Scientist: The target is a bacterial DUF4286 family protein: MDLYHIWCNLEPGTSDVEFCAAVDAYLGALRAEGRIAGHRITRRKLGLGPRELGEFHVAIEVEDLAQLDRAFLEVSTRGGPIEALHRAVNQHARDLSFALYRDFPDAGRRRGGELF

The starting binder is: SERERAERAFRADMRELKRYVDEIMAAKSRKEKERVGDEFLDLILETAKKFTLEEYPELYNELRQFMYQYLFLV

The predicted pose of the binder on its target:
Amino acid sequence: MDLYHIWCNLEPGTSDVEFCAAVDAYLGALRAEGRIAGHRITRRKLGLGPRELGEFHVAIEVEDLAQLDRAFLEVSTRGGPIEALHRAVNQHARDLSFALYRDFPDAGRRRGGELF
Amino acid sequence: SERERAERAFRADMRELKRYVDEIMAAKSRKEKERVGDEFLDLILETAKKFTLEEYPELYNELRQFMYQYLFLV
């Protein structure tokens, strides 16, 4: 499993709960179509964390990078309800930061399968 | 050579994509941002078709890393 991480702040005047509903609708539609494996939305707690990361965090789970590529390239065609949901999210977020992580250990580095 | 021509063509696309990012960041209206954003996304799709993971894995991975950073910009 690979995880695509997004941190962002909200544009001034954006409702926090409405933003989360828009993200859930967007990513939920992608999941229903098999474009991603899942997602999670979190918010900074106690103000704790690196200052360069935004207050909101979205984790998108994909089975592999091929799935992530297809999801991004489909959004790039700007078609249908998926584009409308992507626009709703994109209009309310700013200060975006991204990171790509994978499950670890993975198949090459599993405990008990390691080589010296 | 064919590999050298492919590399030059890919570098030209990447320069144009980075120029689009600058234009999107500088856009003063939502309408202008969307217009430039459509051109940016079109070029991403064209570049991905020209430099496939199977034929040009290193170039495709470079496009992939760029794409993951900027897709939500538009």

Colleague: All structures and outcomes here are computed predictions, not experimental measurements.

Scientist: The first candidate makes the binder swaps M25Q, E34Y and F72W. What happens?

Colleague: M25 has no stable contact, E34 grazes target R87 and Q91, and binder F72 nestles among target residues including I6, Y26 and F98. The candidate comes out far ahead in the prediction and is kept. Y34 lies against target R87, and W72 against target I6, V89, L96 and F98. Added aromatic surface may help, though no swap is isolated.

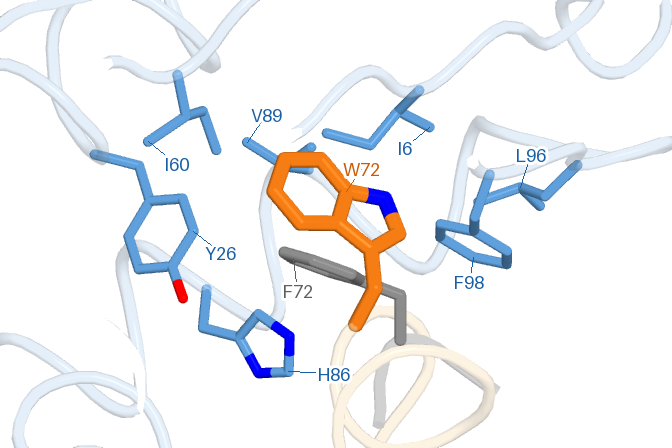
F72W, with the old side chain gray, the new one orange, and target residues including I6, V89, L96 and F98 blue. These views use one predicted model apiece and draw its polar contacts as dashes; the description keeps to bonds found in a majority of the models.

Scientist: What about Y68A with V74A?

Colleague: Y68 rests on target L68, F72 and L100 and hydrogen-bonds to target D69; V74 only brushes the surface. The pair is predicted to be very harmful, with no reliable binding arrangement. Losing the tyrosine's ring and hydroxyl is the likelier cause.

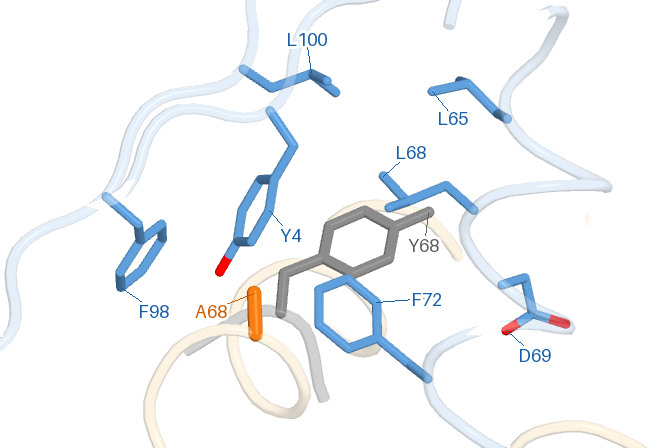
Y68A beside target L68, D69, F72 and L100.

Scientist: And L41M with D42N?

Colleague: L41 touches target S76 and R78, and D42 forms a salt bridge with that arginine. This candidate falls behind in the prediction. M41 keeps the same partners, but neutral N42 loses the bridge, suggesting that the charge matters.

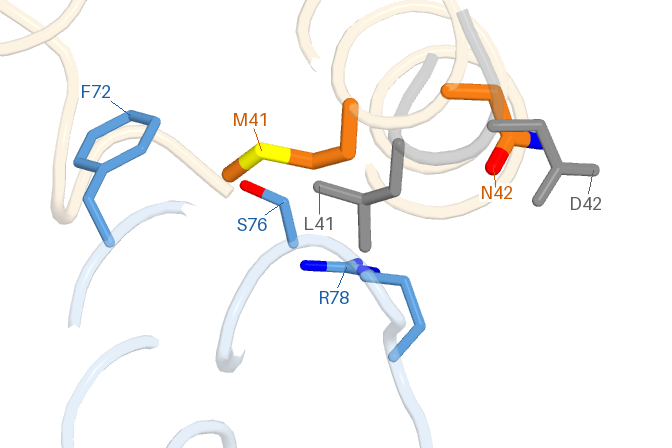
L41M and D42N near target S76 and R78.

Scientist: How do A48P, R64T and Y68S fare?

Colleague: A48 touches target L73, while R64 and Y68 both engage target D69. The model makes binding much less likely and finds no dependable placement. Proline may disrupt the second helix, and the short replacements probably cannot reach D69.

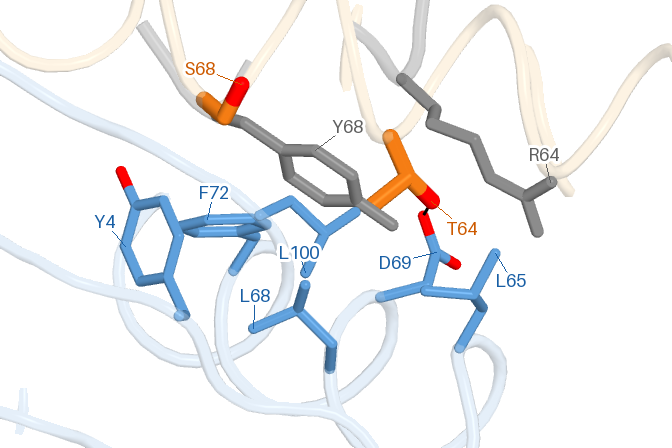
Y68S and R64T with target L65, L68 and D69.

Scientist: What do R30K and R64K do?

Colleague: R30 hydrogen-bonds to target Q91; R64 lies on target L65 and pairs with target D69. The swaps are predicted to be strongly deleterious, leaving the complex uncertain. Charge is preserved, so arginine's reach or hydrogen-bond geometry may matter at either site.

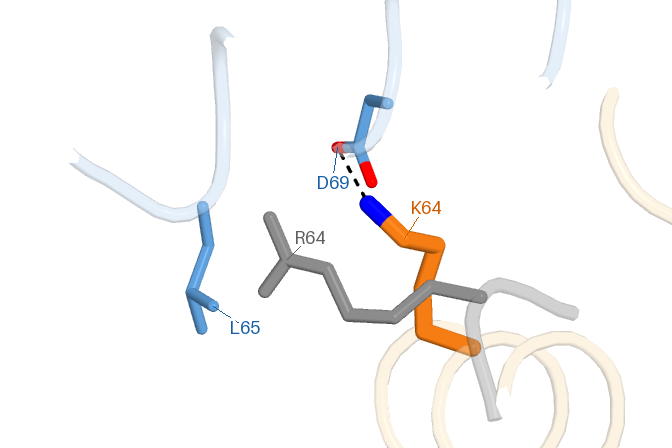
R64K beside target L65 and D69.

Scientist: And R30I with V74A?

Colleague: R30 has that bond to target Q91, and V74 skims target H86 and N90. This is predicted to be beneficial and becomes the best design so far. I30 hardly meets Q91, but A74's backbone bonds to target R87, binder D38 gains a salt bridge to R87, and binder L71 meets target V75. A smaller terminal residue may let the binder settle closer.

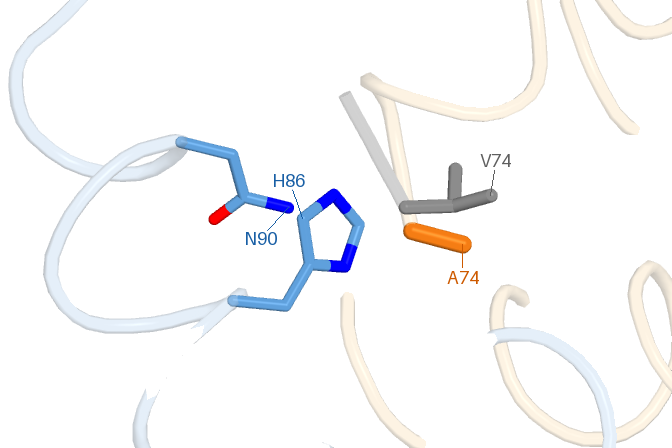
V74A near target H86 and N90.

Scientist: From there, what about A48R and W72F?

Colleague: A48 contacts target L73; W72 sits against target L96 and F98, with a backbone bond to target N90. The pair lands far behind in the prediction. With no trustworthy arrangement, contacts cannot explain why.

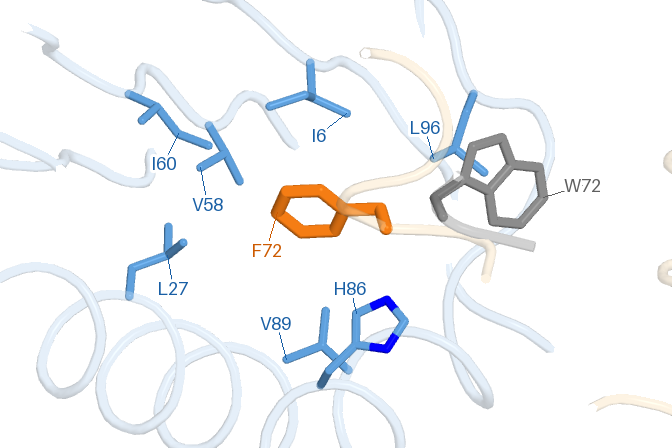
W72F among target I6, V58, V89 and L96.

Scientist: How about D42E, L45M and L73Q?

Colleague: D42 pairs with target R78, L45 covers target L73, S76 and T77, and binder L73 grazes target N90. Binding is far less likely, by the model, and no clear complex emerges. A longer acid might misalign the salt bridge, or the leucines' shape may be missed.

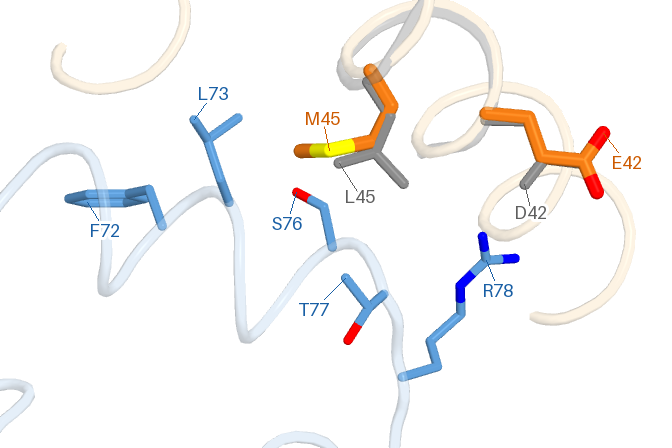
L45M and D42E overlaid on the earlier pose, near target L73, S76, T77 and R78.

Scientist: What follows from R3Y, Y34R and W72F?

Colleague: R3 has no lasting contact, Y34 engages target R87 and Q91, and W72 touches target L96 and F98. The combination is predicted to be very harmful. F72 shifts toward target Y4, I6 and L30. R34 pairs with target E83 but approaches the target's positive R78 and R87, and binder D38 loses its bridge to R87. Repulsion plausibly contributes.

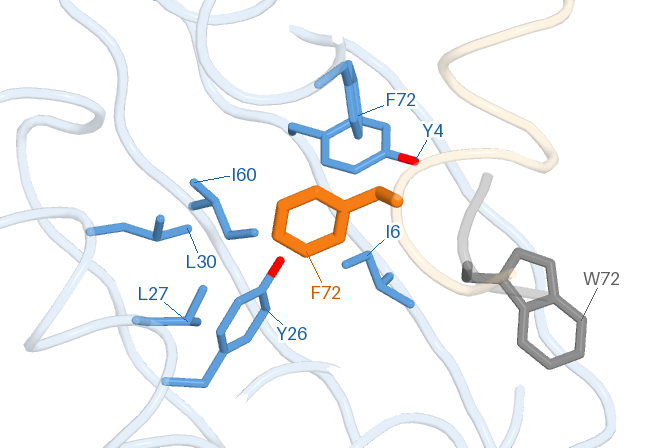
W72F with target Y4, I6, L30 and I60.

Scientist: And Y34F with L45F?

Colleague: Y34 leans on target R87 and hydrogen-bonds to target Q91; L45 lies along target L73, S76 and T77. The prediction puts this far behind, without a credible placement. The missing hydroxyl or extra bulk at 45 could be responsible.

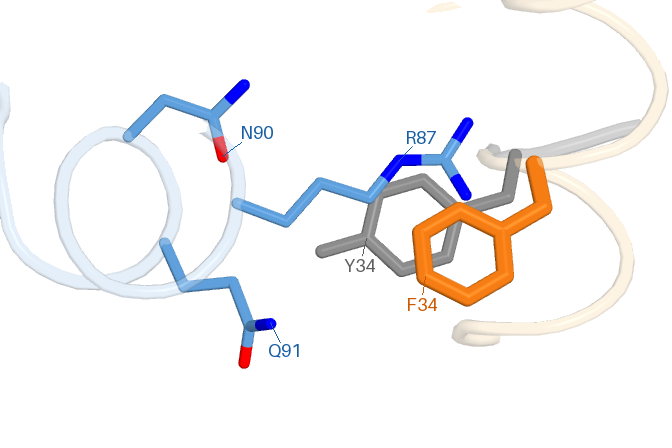
Y34F overlaid on the earlier pose, beside target R87, N90 and Q91.

Scientist: What about Y34N, R64A and L71N?

Colleague: Y34 meets target R87, R64 bridges to target D69, and L71 touches target F72 and V75. These swaps are predicted to be highly deleterious, and the binder's position is unresolved. They probably strip away both nonpolar packing and charge pairing.

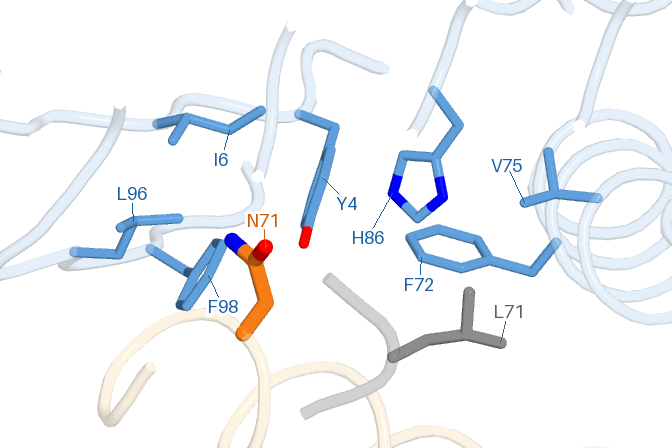
L71N overlaid on the earlier pose, near target F72 and V75.

Scientist: How do Y34H, D38Q and A74H do?

Colleague: All the old residues contact target R87, and D38 also pairs with target R78. By the model, this candidate is much less likely to bind, with no settled arrangement. Neutralizing an acid between arginines may be part of the cost.

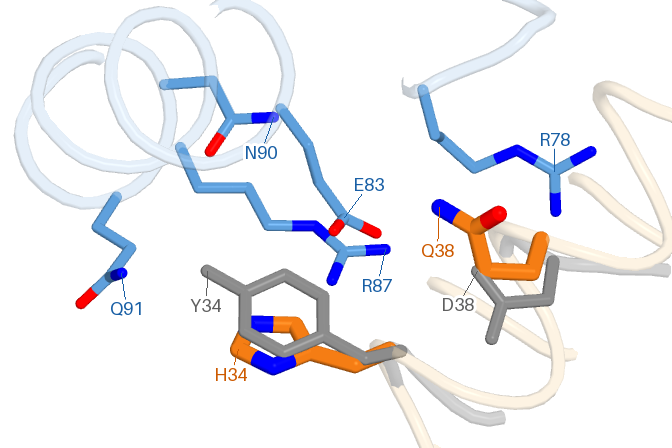
D38Q and Y34H overlaid on the earlier pose, with target R78, E83 and R87.

Scientist: And Y68I, Q69Y and A74Q?

Colleague: Y68 contacts target Y4, L68, D69 and F72, Q69 brushes target Y4 and F98, and A74 bonds to target R87. The set trails far behind in the prediction and yields no reliable complex. Isoleucine cannot replace tyrosine's side-chain hydrogen bond, and the larger residues may crowd the site.

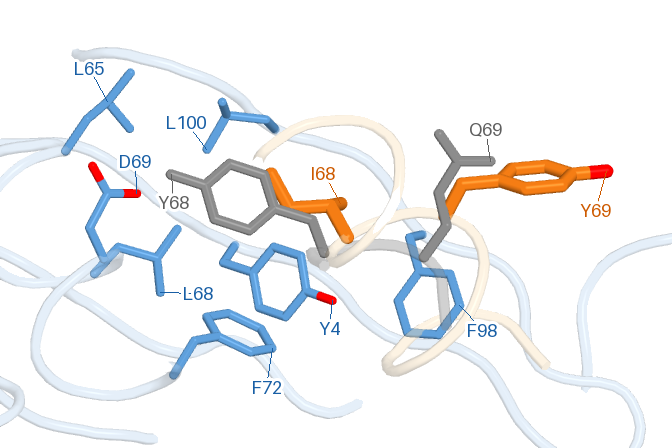
Y68I and Q69Y overlaid on the earlier pose, near target Y4, D69 and F98.

Scientist: What of L41I, R64Q and L71Q?

Colleague: L41 touches target S76 and R78, R64 pairs with target D69, and L71 rests on target F72 and V75. The predicted effect is severely harmful, with no convincing fit. The glutamines remove a charge and put polarity against a greasy patch, either of which could hurt.

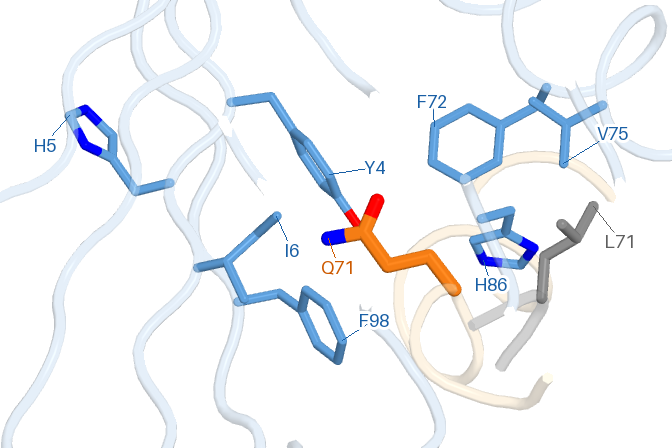
L71Q overlaid on the earlier pose, beside target F72, V75 and H86.

Scientist: What happens with A48R, F66Y and W72F?

Colleague: A48 touches target L73, F66 has no persistent contact, and W72 lies against target L96 and F98. This is predicted to be strongly beneficial and becomes the best design so far. R48 stays on target L73, and binder F72 fits among target I6, L27, V58 and V89. Binder Q25 and K33 gain bonds to the target backbone, while D38 loses its bridge to target R87. Only F66Y separates this from the earlier A48R and W72F candidate, so it matters in this combination. Yet Y66 makes no stable target contact, leaving its effect unexplained.

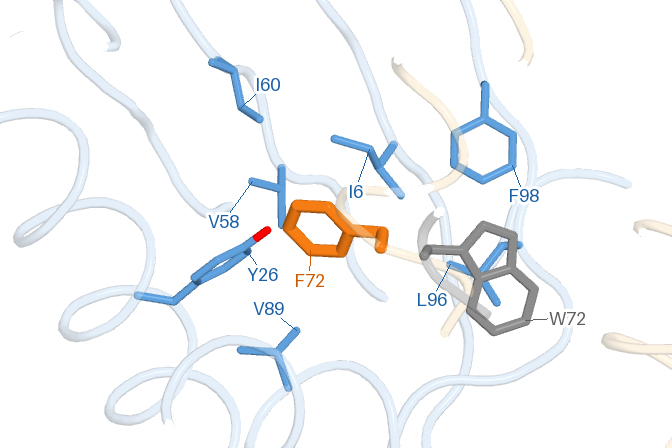
W72F surrounded by target I6, V58, V89, L96 and F98.

Scientist: On that design, what about R64F, Y68V and F72M?

Colleague: R64 and Y68 both contact target L65 and D69, and binder F72 occupies the hydrophobic pocket. The candidate comes out behind in the prediction. F64 and V68 still pack against the target, and M72 meets target I6 and Y26. Binder R48 now pairs with D69, but that seemingly does not offset the lost polar bonds and the altered pocket fit.

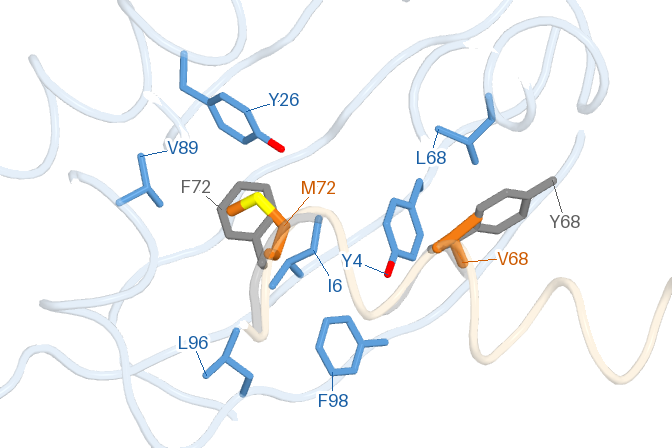
F72M and Y68V with target Y4, I6, Y26 and L68.

Scientist: And L41K, L45F and F72Y?

Colleague: Both leucines touch target F72, L41 also meets target S76 and R78, and binder F72 sits in its pocket. The model rates binding far less likely. K41 bonds to S76's backbone, F45 lies on target F72, L73 and S76, and Y72 stays in the pocket, but binder D42 loses its bridge to R78. A positive charge near R78, or a hydroxyl in nonpolar surroundings, may be to blame.

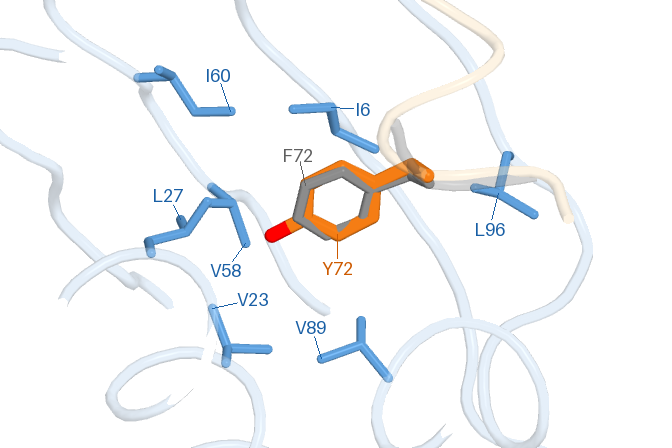
F72Y among target I6, L27, V58, V89 and L96.

Scientist: How about I30F, R48Q and Y70Q?

Colleague: I30 touches target Q91, R48 touches target L73, and Y70 lies against target F72, V75 and H86. Together the swaps are predicted to be very deleterious, giving no dependable arrangement. Losing Y70's ring is a plausible cause, though it is not tested alone.

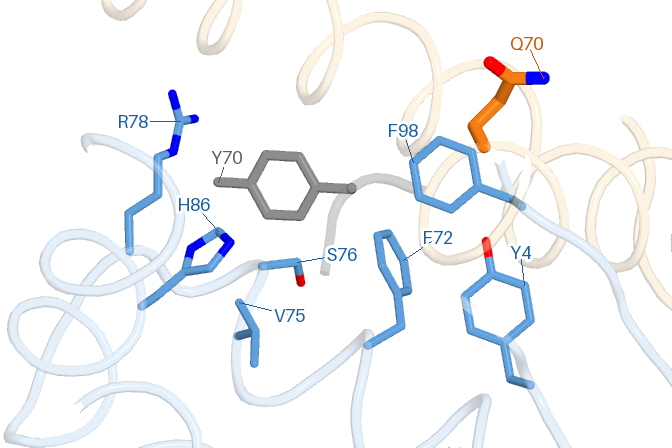
Y70Q overlaid on the earlier pose, near target F72, V75 and H86.

Scientist: Which design is best overall?

Colleague: The one carrying M25Q, R30I, E34Y, A48R, F66Y and V74A, far ahead of the start in the prediction: SERERAERAFRADMRELKRYVDEIQAAKSIKEKYRVGDEFLDLILETRKKFTLEEYPELYNELRQYMYQYLFLA

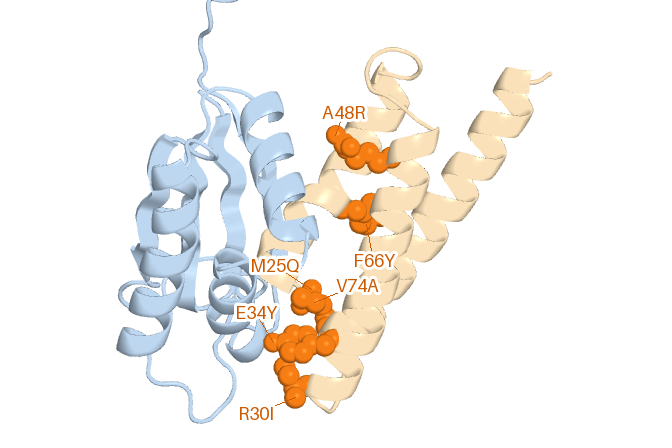
The final complex, with the target pale blue, the binder pale orange and side chains that differ from the start as orange spheres.

Scientist: So what does this target want from a binder?

Colleague: The predictions favor an aromatic residue at binder position 72, in the pocket around target I6 and V89. Phenylalanine does best when accompanied by R48 and Y66. They favor binder R64 and Y68 facing target D69, acids at 38 and 42 facing target R78, and tyrosine at 34 against target R87. Binder L41, L45, Y70 and L71 supply nonpolar packing around target F72 and V75.

They disfavor shrinking Y68, replacing R64 even with lysine, making position 71 polar, or putting positive charge at 34 or 41 near the target's arginines. Because the swaps come in groups, these preferences for individual positions remain inferences.